# Fitting a nanobody to a helical face of ParE

A tyrosine on a helix, flanked by aliphatic and charged side chains, marks this site on the ParE toxin of a Prevotellaceae type II toxin-antitoxin system, parDE. Every structure and outcome here is computed, not measured.

Target: MAKIIWHENVLILLDEHINYAYLEFGKSTALRWKTEIAAFEERVKLFPESYPPEELLANESVSYRRRHLMNRRFKLIHYYDEAADTVHVVDIWDVRMNPETLILRIK

Starting nanobody: QLQLVESGGGLVQAGGSMRLSCAASGSISTDLMGWHRQAPGKQRELVAAIKGGSTGYDDSVKGRFTISRDNTKNTVYLQMNSLKVEDTAVYYCARLFLWRGELNYWGQGTQVTVSS

Structure prediction before any mutation:
Amino acid sequence: MAKIIWHENVLILLDEHINYAYLEFGKSTALRWKTEIAAFEERVKLFPESYPPEELLANESVSYRRRHLMNRRFKLIHYYDEAADTVHVVDIWDVRMNPETLILRIK
Amino acid sequence: QLQLVESGGGLVQAGGSMRLSCAASGSISTDLMGWHRQAPGKQRELVAAIKGGSTGYDDSVKGRFTISRDNTKNTVYLQMNSLKVEDTAVYYCARLFLWRGELNYWGQGTQVTVSS
């Protein structure tokens, strides 16, 4: 099974999103975040390249992929390092933000 | 490492009030802080949380419990009013990571016992 490395910026952003979900919308919304993240982890451990490519990053040397979260409000940006058998989770994108801003965060 | 110390628990009659305190060894001003409780034979459950000026409550305590914070004292409070026998539990202060609860920093707990 593949390993998963969560980059530190993603850990900070997820903590912020889930805290906001709990404080503004309550326990069930925070639980849905957790459930969707767990489903992502289970899938990429077994099938590291199963999510679709991220088209906004198609010109990058790394093959970035995305998983939609929370009714397609967010994208979980990741790539597979085959040599290390490791999935790197590098960002979480709010799809309502300016795409140019989001692309620059990866660079 | 952040250390958390709860105080203020004890025995109280149903309908009564009690205030719990949680002293932190360092700054908590930017953290999600909260209170869990664990009744005998039950799982630990989140009852209240605070980050900045925003608060959230479990439905079972909403309107009766108030979480607050004094950042100058690095202290979190839980004011508990209209206490019920079912509020009897060990109350734990925590620095919370809601998506990875295994990362939470916990205090030692303080017993709250509500008698009828």
């Amino acid at each position: 099974m593949a390993k998963i490395i969560w980059h530190e910026n993603v850990l900070i952003l997820l903590d912020e999103h889930i805290n906001y979900a709990y404080l503004e919308f309550g326990k069930s919304t925070a639980l849905r975040w957790k459930t969707e993240i767990a489903a992502f982890e289970e899938r990429v451990k077994l099938f590291p390249e199963s999510y679709p490519p991220e088209e906004l990053l198609a010109n990058e040397s790394v093959s970035y992929r995305r998983r939609h979260l929370m009714n397609r409000r967010f994208k979980l940006i990741h790539y597979y390092d085959e040599a290390a058998d490791t999935v790197h989770v590098v960002d979480i994108w709010d799809v309502r933000m300016n795409p140019e801003t989001l692309i620059l965060r990866i660079k | 490492q952040l250390q958390l110390v709860e105080s203020g628990g004890g025995l109280v009659q149903a309908g009564g009030s009690m205030r719990l305190s949680c002293a932190a060894s360092g700054s908590i001003s930017t953290d999600l802080m909260g209170w869990h409780r664990q009744a005998p034979g039950k799982q630990r459950e989140l009852v209240a949380a605070i980050k900045g000026g925003s608060t959230g409550y479990d439905d079972s305590v909403k309107g009766r419990f108030t979480i607050s914070r004094d950042n100058t004292k690095n202290t979190v409070y839980l004011q508990m009013n209209s206490l019920k026998v079912e509020d009897t539990a060990v109350y734990y202060c925590a620095r919370l990571f809601l998506w990875r609860g295994e990362l939470n920093y916990w205090g030692q707990g303080t017993q709250v016992t509500v008698s009828s």

Numbering runs sequentially along each chain, without an antibody scheme. Initially, binder Leu46, Ala49 and Leu98 surround target Tyr22, while binder Trp99 rests on a hydrophobic patch. Each mutant is built from, and compared with, the best binder so far, called the template.

## Lys51Ile, Ser54Ile, Leu96Lys

Q: Binder Lys51 grazes target Glu16, Asn19 and Leu23, Ser54 rests on Leu23, and Leu96 brushes Asp15. What do two isoleucines and a lysine do?

A: The mutant scores far below the template, with no reliable pose. Contacts therefore cannot explain the drop.

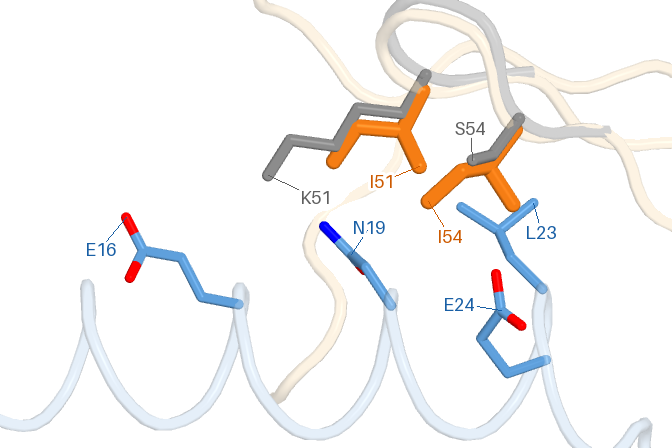
Lys51Ile and Ser54Ile are overlaid on the template's pose, old side chains gray and new orange, with target Glu16, Asn19, Leu23 and Glu24 blue. These views use one predicted model apiece and draw its polar contacts as dashes; the description keeps to bonds found in a majority of the models.

## Ser54Arg, Phe97Leu

Q: Ser54 meets target Leu23, and Phe97 skims target Asp15. How do arginine and leucine fare?

A: Together they score below the template. The model cannot place this binder confidently, leaving the cause open.

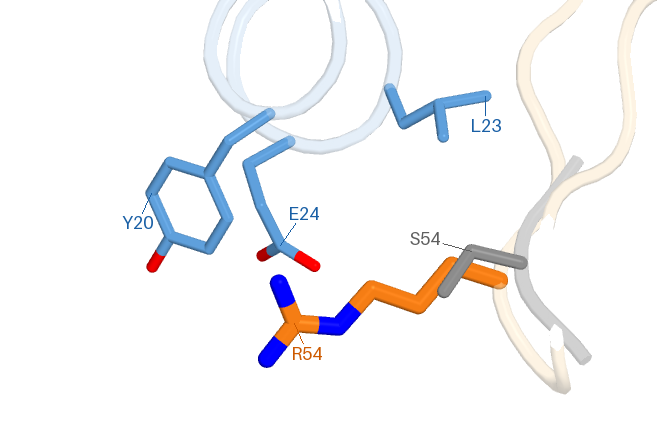
Ser54Arg appears with target Tyr20, Leu23 and Glu24.

## Leu32Asn, Asp58Glu

Q: In CDR1, Leu32 covers target Asn19 and Leu23; in CDR2, Asp58 grazes target Tyr22 and Lys27. What if one turns polar and the other lengthens?

A: The pair is predicted to be very damaging, and no convincing pose emerges. Losing nonpolar cover over Leu23 may contribute.

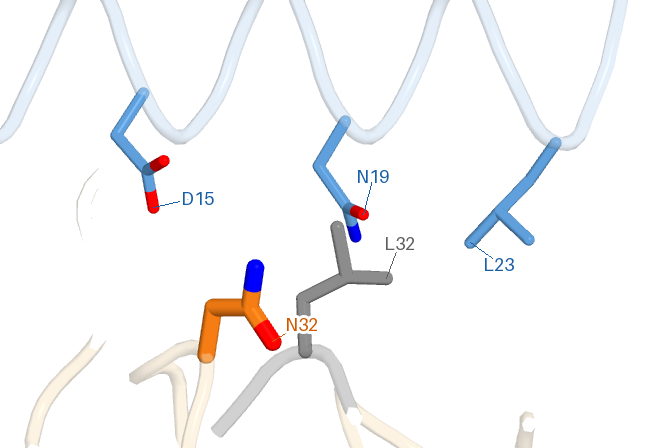
Leu32Asn is shown with target Asp15, Asn19 and Leu23.

## Leu32Phe, Ser54Arg, Trp99Phe

Q: Leu32 and Ser54 share target Leu23, while CDR3's Trp99 lies against target Leu11, Leu14, Ile18 and Ile37. What follows from two phenylalanines and an arginine?

A: This mutant scores above the template and replaces it. Phe32 keeps the leucine's partners, and Arg54 adds a salt bridge to target Glu24. Phe99 retains the hydrophobic patch and gains packing and a backbone hydrogen bond with target Asp15. Binder Phe97 now rests on Asp15 too, while Arg100 gains a backbone hydrogen bond to it and meets target Leu11. The smaller ring at 99 may let CDR3 settle closer, though no substitution earns the credit alone.

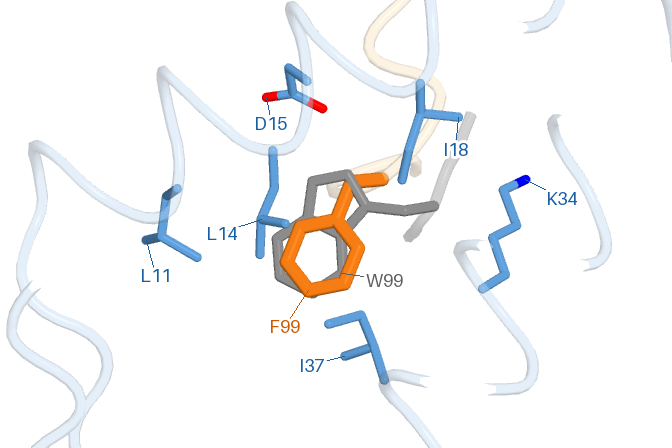
Trp99Phe is shown among target Leu11, Leu14, Asp15, Ile18, Lys34 and Ile37.

## Phe97Asn, Phe99Gly, Arg100Ser

Q: All three original residues contact target Asp15, and Arg100 forms salt bridges with it and target Glu8. What happens when they shrink?

A: The result falls far below the template, without a dependable pose. It plausibly suffers from losing both hydrophobic cover and charge pairing.

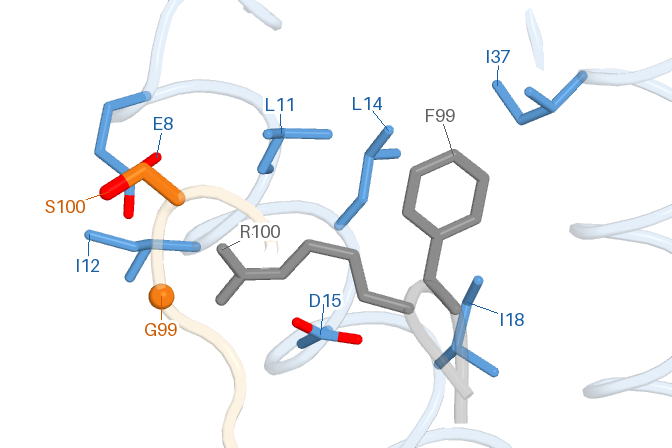
Phe99Gly and Arg100Ser are overlaid on the template's pose near target Glu8, Leu11, Asp15 and Ile18.

## Ala49Ile, Asp58Ser, Arg100Ala

Q: Ala49 touches target Tyr22, Asp58 pairs with target Lys27, and Arg100 with target Glu8 and Asp15. Suppose the alanine grows and both charges go?

A: Heavy damage is predicted, and placement is uncertain. Lost salt bridges or isoleucine's branching beside Tyr22 could be responsible.

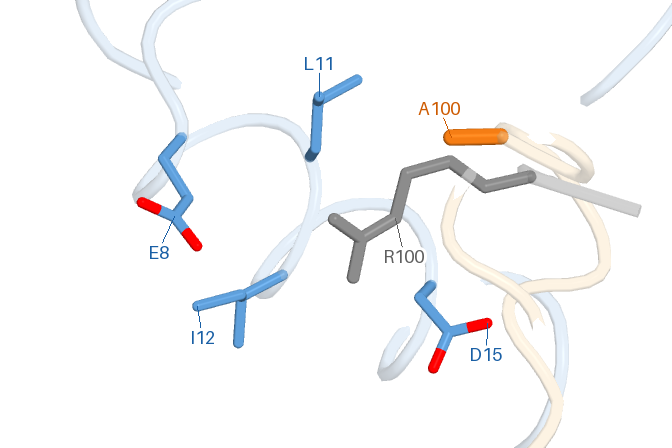
Arg100Ala appears with target Glu8, Leu11, Ile12 and Asp15.

## Gly53Asp, Leu96Ile, Gly101Pro

Q: Neither glycine touches the target steadily, and Leu96 only brushes target Asn19. What do aspartate, isoleucine and proline bring?

A: They are predicted to be advantageous, and all three enter the template. Their contacts are unchanged and do not explain the gain. Replacing flexible glycines might steady the loops.

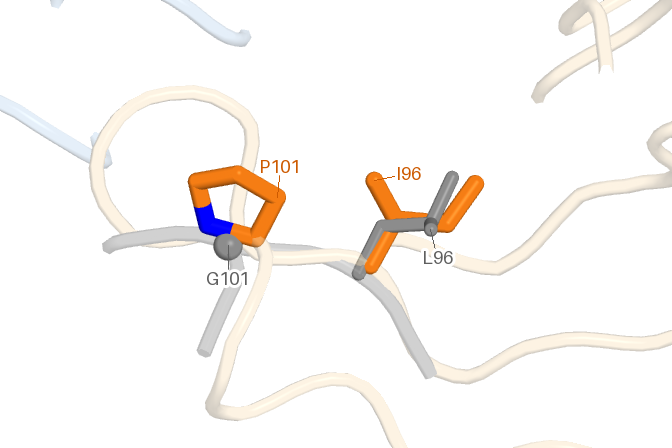
Leu96Ile and Gly101Pro are shown with no target residue close enough to draw.

## Lys51Leu, Arg54Val, Gly56Phe

Q: Arg54 lies along target Tyr20 and Leu23 and pairs with Glu24, while binder Lys51 and Gly56 skim the same helix. How does a more hydrophobic CDR2 fare?

A: It scores far below the template and has no trustworthy pose. Valine cannot pair with Glu24, which is one possible cost.

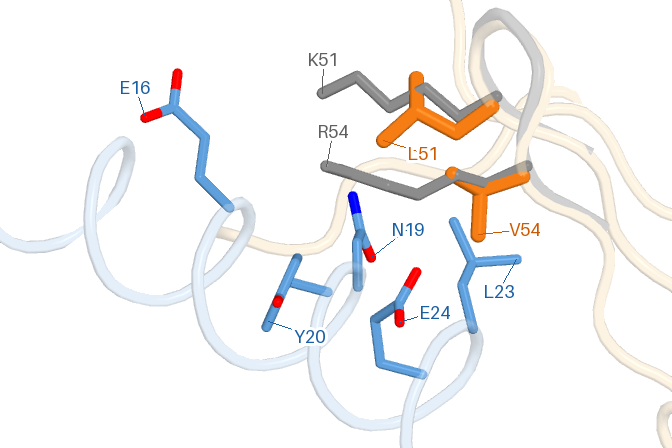
Arg54Val and Lys51Leu are overlaid on the template's pose beside target Glu16, Asn19, Tyr20, Leu23 and Glu24.

## Phe32His, Tyr57Phe

Q: Phe32 covers target Asn19 and Leu23, and Tyr57 grazes target Tyr22. What comes of exchanging both rings?

A: The exchange is predicted to be severely damaging, leaving no clear pose. Histidine may be too polar for Leu23, although the lost hydroxyl at 57 could also matter.

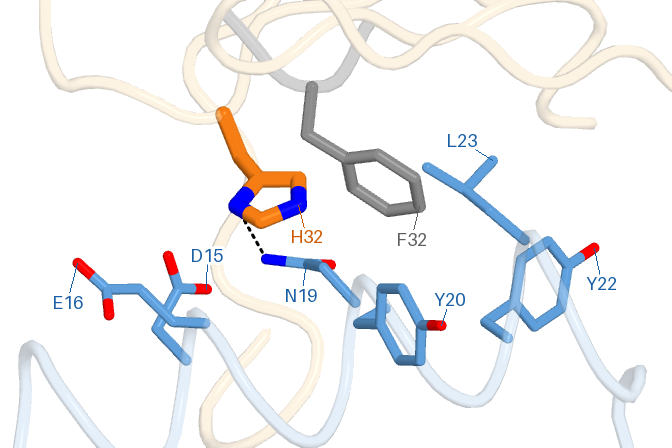
Phe32His appears with target residues including Asn19, Tyr22 and Leu23.

## Phe32Gly, Arg54Ser, Asp58Glu

Q: Phe32 and Arg54 both lean on target Leu23, while Asp58 now only brushes target Tyr22 and Lys27. What if the first two shrink and the third lengthens?

A: This mutant lands far below the template, with its position unresolved. Uncovering Leu23 and giving up the bridge to target Glu24 are likely costs.

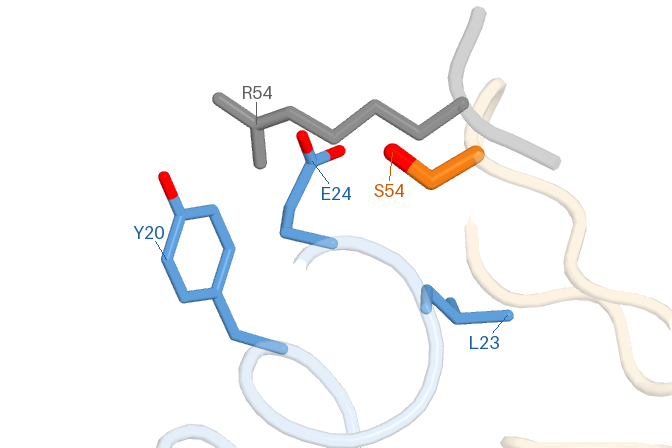
Arg54Ser is shown with target Tyr20, Leu23 and Glu24.

## Phe32Tyr, Gly56Tyr, Tyr57Trp

Q: Phe32 sits on target Asn19 and Leu23, while Gly56 and Tyr57 lightly touch target Tyr22. How do larger aromatics do?

A: They score far below the template and yield no reliable pose. Crowding against the helix is one possibility.

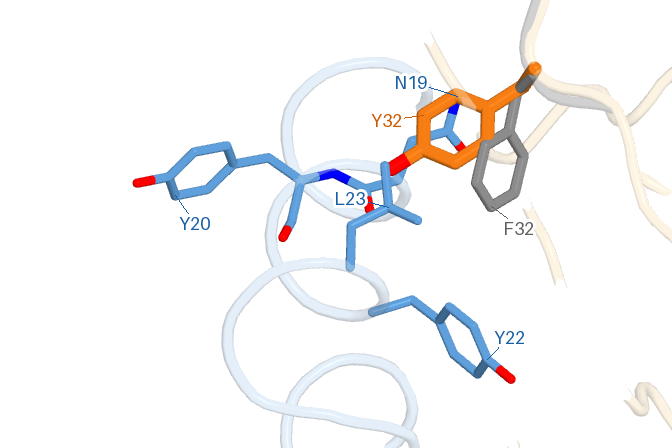
Phe32Tyr is overlaid on the template's pose near target Asn19, Tyr20, Tyr22 and Leu23.

## Phe32Gln, Ile96Ala, Leu98Lys

Q: Phe32 and, faintly, Ile96 meet target Asn19. Leu98 nestles against target Ile18 and Tyr22, with a backbone hydrogen bond to Lys34. What do glutamine, alanine and lysine do here?

A: The set is predicted to be highly damaging, and no firm pose results. Lysine may fit poorly against nonpolar neighbours, with the target's own lysine nearby.

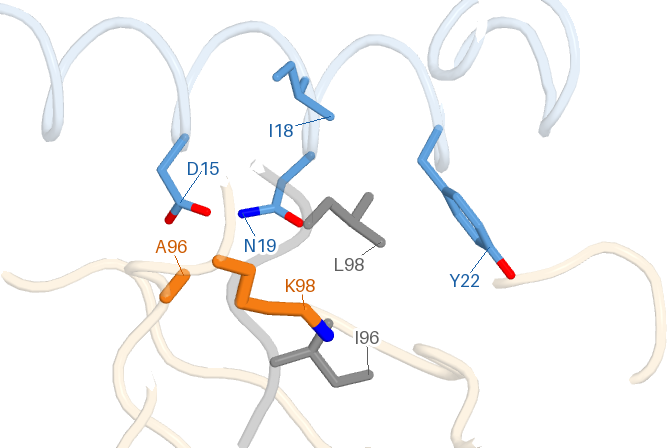
Leu98Lys and Ile96Ala appear with target Asp15, Ile18, Asn19 and Tyr22.

## Ala49Met, Arg100Asn

Q: Ala49 touches target Tyr22, while Arg100 rests on target Leu11 and pairs with Asp15. What about methionine and asparagine?

A: They are predicted to be tolerated, scoring about level with the template, which stays. Met49 reaches target Asn19, Tyr22 and Leu23, whereas Asn100 only grazes the arginine's partners. Binder Phe32 and Lys51 gain contact with target Tyr20, the lysine also hydrogen bonding to it. These gains may offset the lost salt bridge.

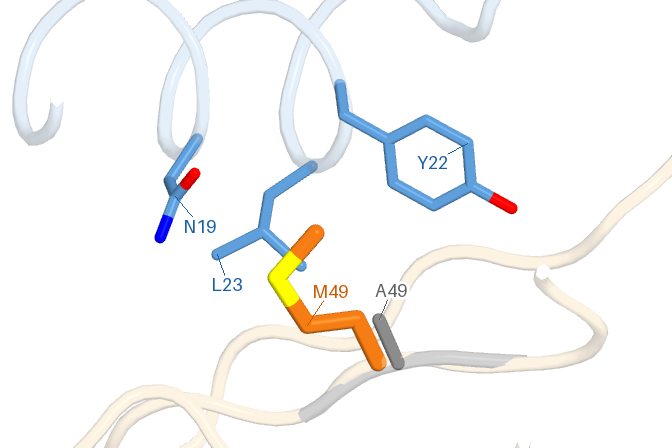
Ala49Met is shown with target Asn19, Tyr22 and Leu23.

## Phe32Ala, Thr55Phe

Q: Phe32 covers target Leu23, which binder Thr55 merely skims. What if one position loses a ring and the other gains one?

A: The mutant scores far below the template and cannot be placed with confidence. A ring at 55 apparently does not stand in for one at 32.

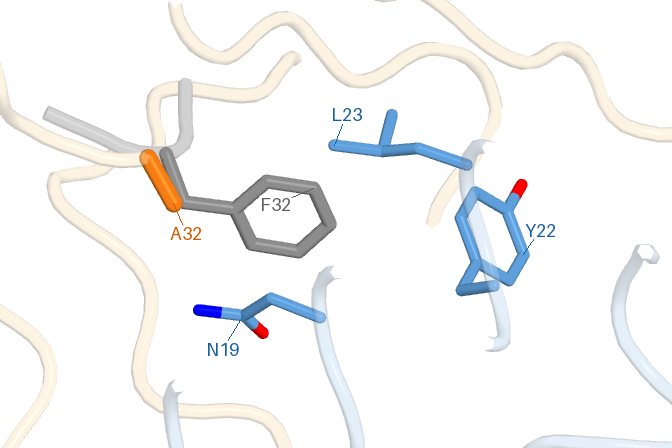
Phe32Ala appears with target Asn19, Tyr22 and Leu23.

## Phe32Ile, Ala49Ile, Asp58Gln

Q: Phe32 contacts target Asn19 and Leu23, Ala49 meets target Tyr22, and Asp58 brushes target Lys27. How do two isoleucines and a neutral amide fare?

A: They are predicted to be very damaging, with no settled pose. Hydrophobicity alone may not suffice, since isoleucine branches near the backbone and could fit awkwardly.

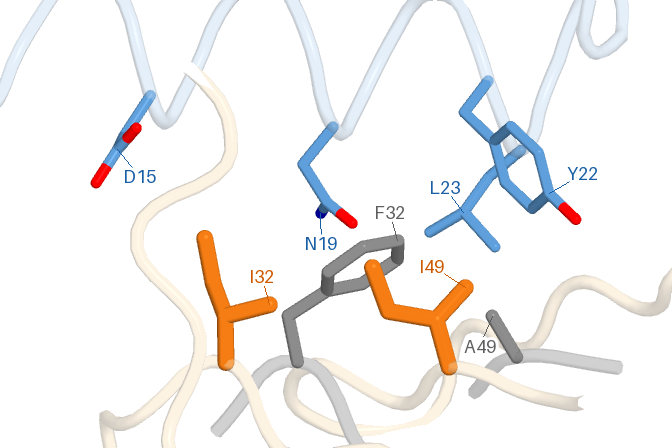
Phe32Ile and Ala49Ile are shown with target Asp15, Asn19, Tyr22 and Leu23.

## Phe97His, Phe99Tyr, Arg100Asn

Q: Phe97 and Arg100 engage target Asp15, and Phe99 covers the patch around target Ile18. What follows from more polar rings and an amide?

A: The combination falls far below the template and lacks a credible pose. Arg100Asn is tolerated alongside Ala49Met, so the rings are suspects, perhaps through a hydroxyl entering the nonpolar patch.

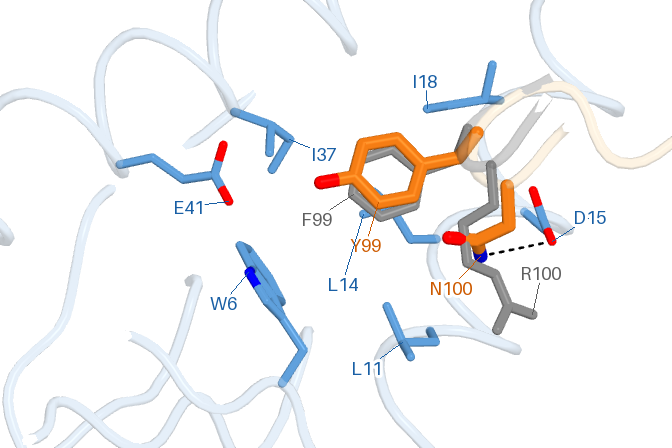
Phe99Tyr and Arg100Asn appear with target residues including Leu11, Leu14, Asp15, Ile18 and Ile37.

## Thr55Gln, Gly56Phe, Phe99Met

Q: Thr55 and Gly56 graze target Leu23, while Phe99 occupies the hydrophobic patch. Suppose the first two grow and the ring becomes a flexible chain?

A: Severe damage is predicted, and the pose is uncertain. Methionine may fill the patch less well, but every mutant with a ring at 56 also scores poorly.

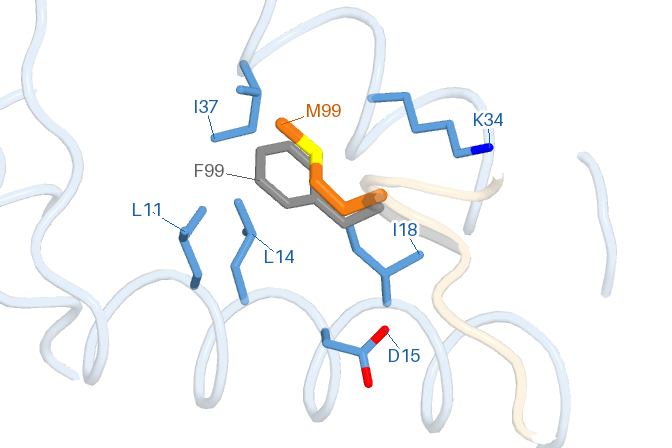
Phe99Met is shown among target Leu11, Leu14, Asp15, Ile18, Lys34 and Ile37.

## Asp31Asn, Phe97Leu

Q: Asp31 has no steady target contact, and Phe97 leans on target Asp15. What do asparagine and leucine change?

A: The mutant scores above the template and takes its place. Asn31 still lacks a steady partner, and Leu97 keeps Asp15. Binder Ile96 and Leu98 gain backbone hydrogen bonds to target Asn19, while Phe99 loses its packing and hydrogen bond with Asp15. CDR3 may be shifting along the helix. Phe97Leu and Ser54Arg, which together score below the starting design, are now both present, suggesting that context matters.

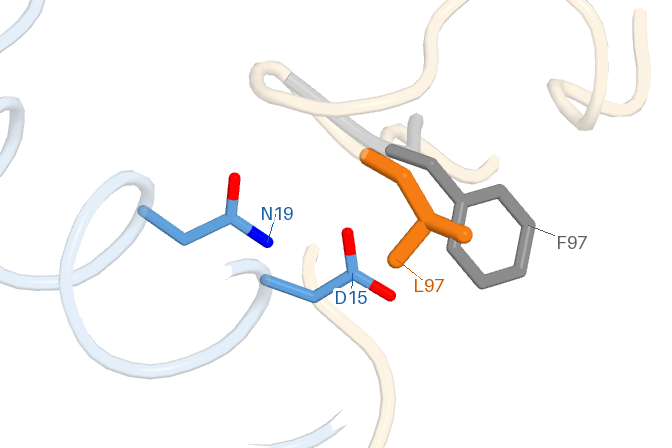
Phe97Leu appears with target Asp15 and Asn19.

## What this target wants

This last mutant is the best overall, scoring far above the start with a confidently predicted interface. It carries Asp31Asn, Leu32Phe, Gly53Asp, Ser54Arg, Leu96Ile, Phe97Leu, Trp99Phe and Gly101Pro.

Final nanobody: QLQLVESGGGLVQAGGSMRLSCAASGSISTNFMGWHRQAPGKQRELVAAIKGDRTGYDDSVKGRFTISRDNTKNTVYLQMNSLKVEDTAVYYCARILLFRPELNYWGQGTQVTVSS

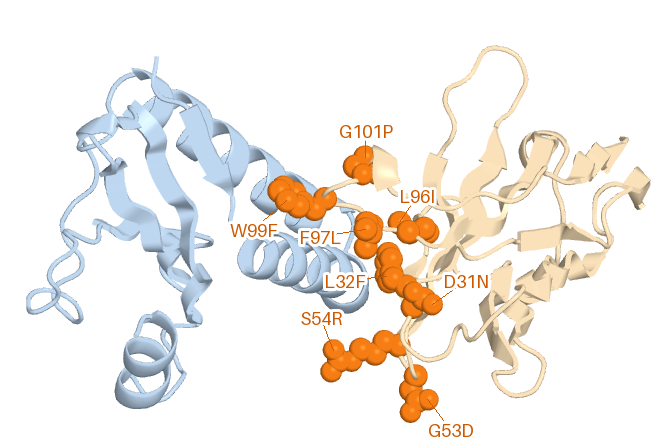
The final complex shows the target in pale blue and the binder in pale orange, with side chains that differ from the start as orange spheres.

Because substitutions always come in groups, preferences at single positions are inferences. The predictions favor nonpolar cover: binder Phe32 over target Asn19 and Leu23, binder Phe99 on target Leu14, Ile18 and Ile37, and binder Leu46, Ala49 and Leu98 around target Tyr22.

They also favor complementary charges, with binder Arg54, Asp58 and Arg100 pairing with target Glu24, Lys27 and Asp15 respectively, although the last pairing appears replaceable by other contacts. Backbone hydrogen bonds tie CDR3 to target Asn19 and Lys34.

The modelled outcomes argue against small or polar residues at binder positions 32 and 99, lysine at 96 or 98, isoleucine at 32 or 49, branched aliphatic residues at 54, and bulky rings at 56.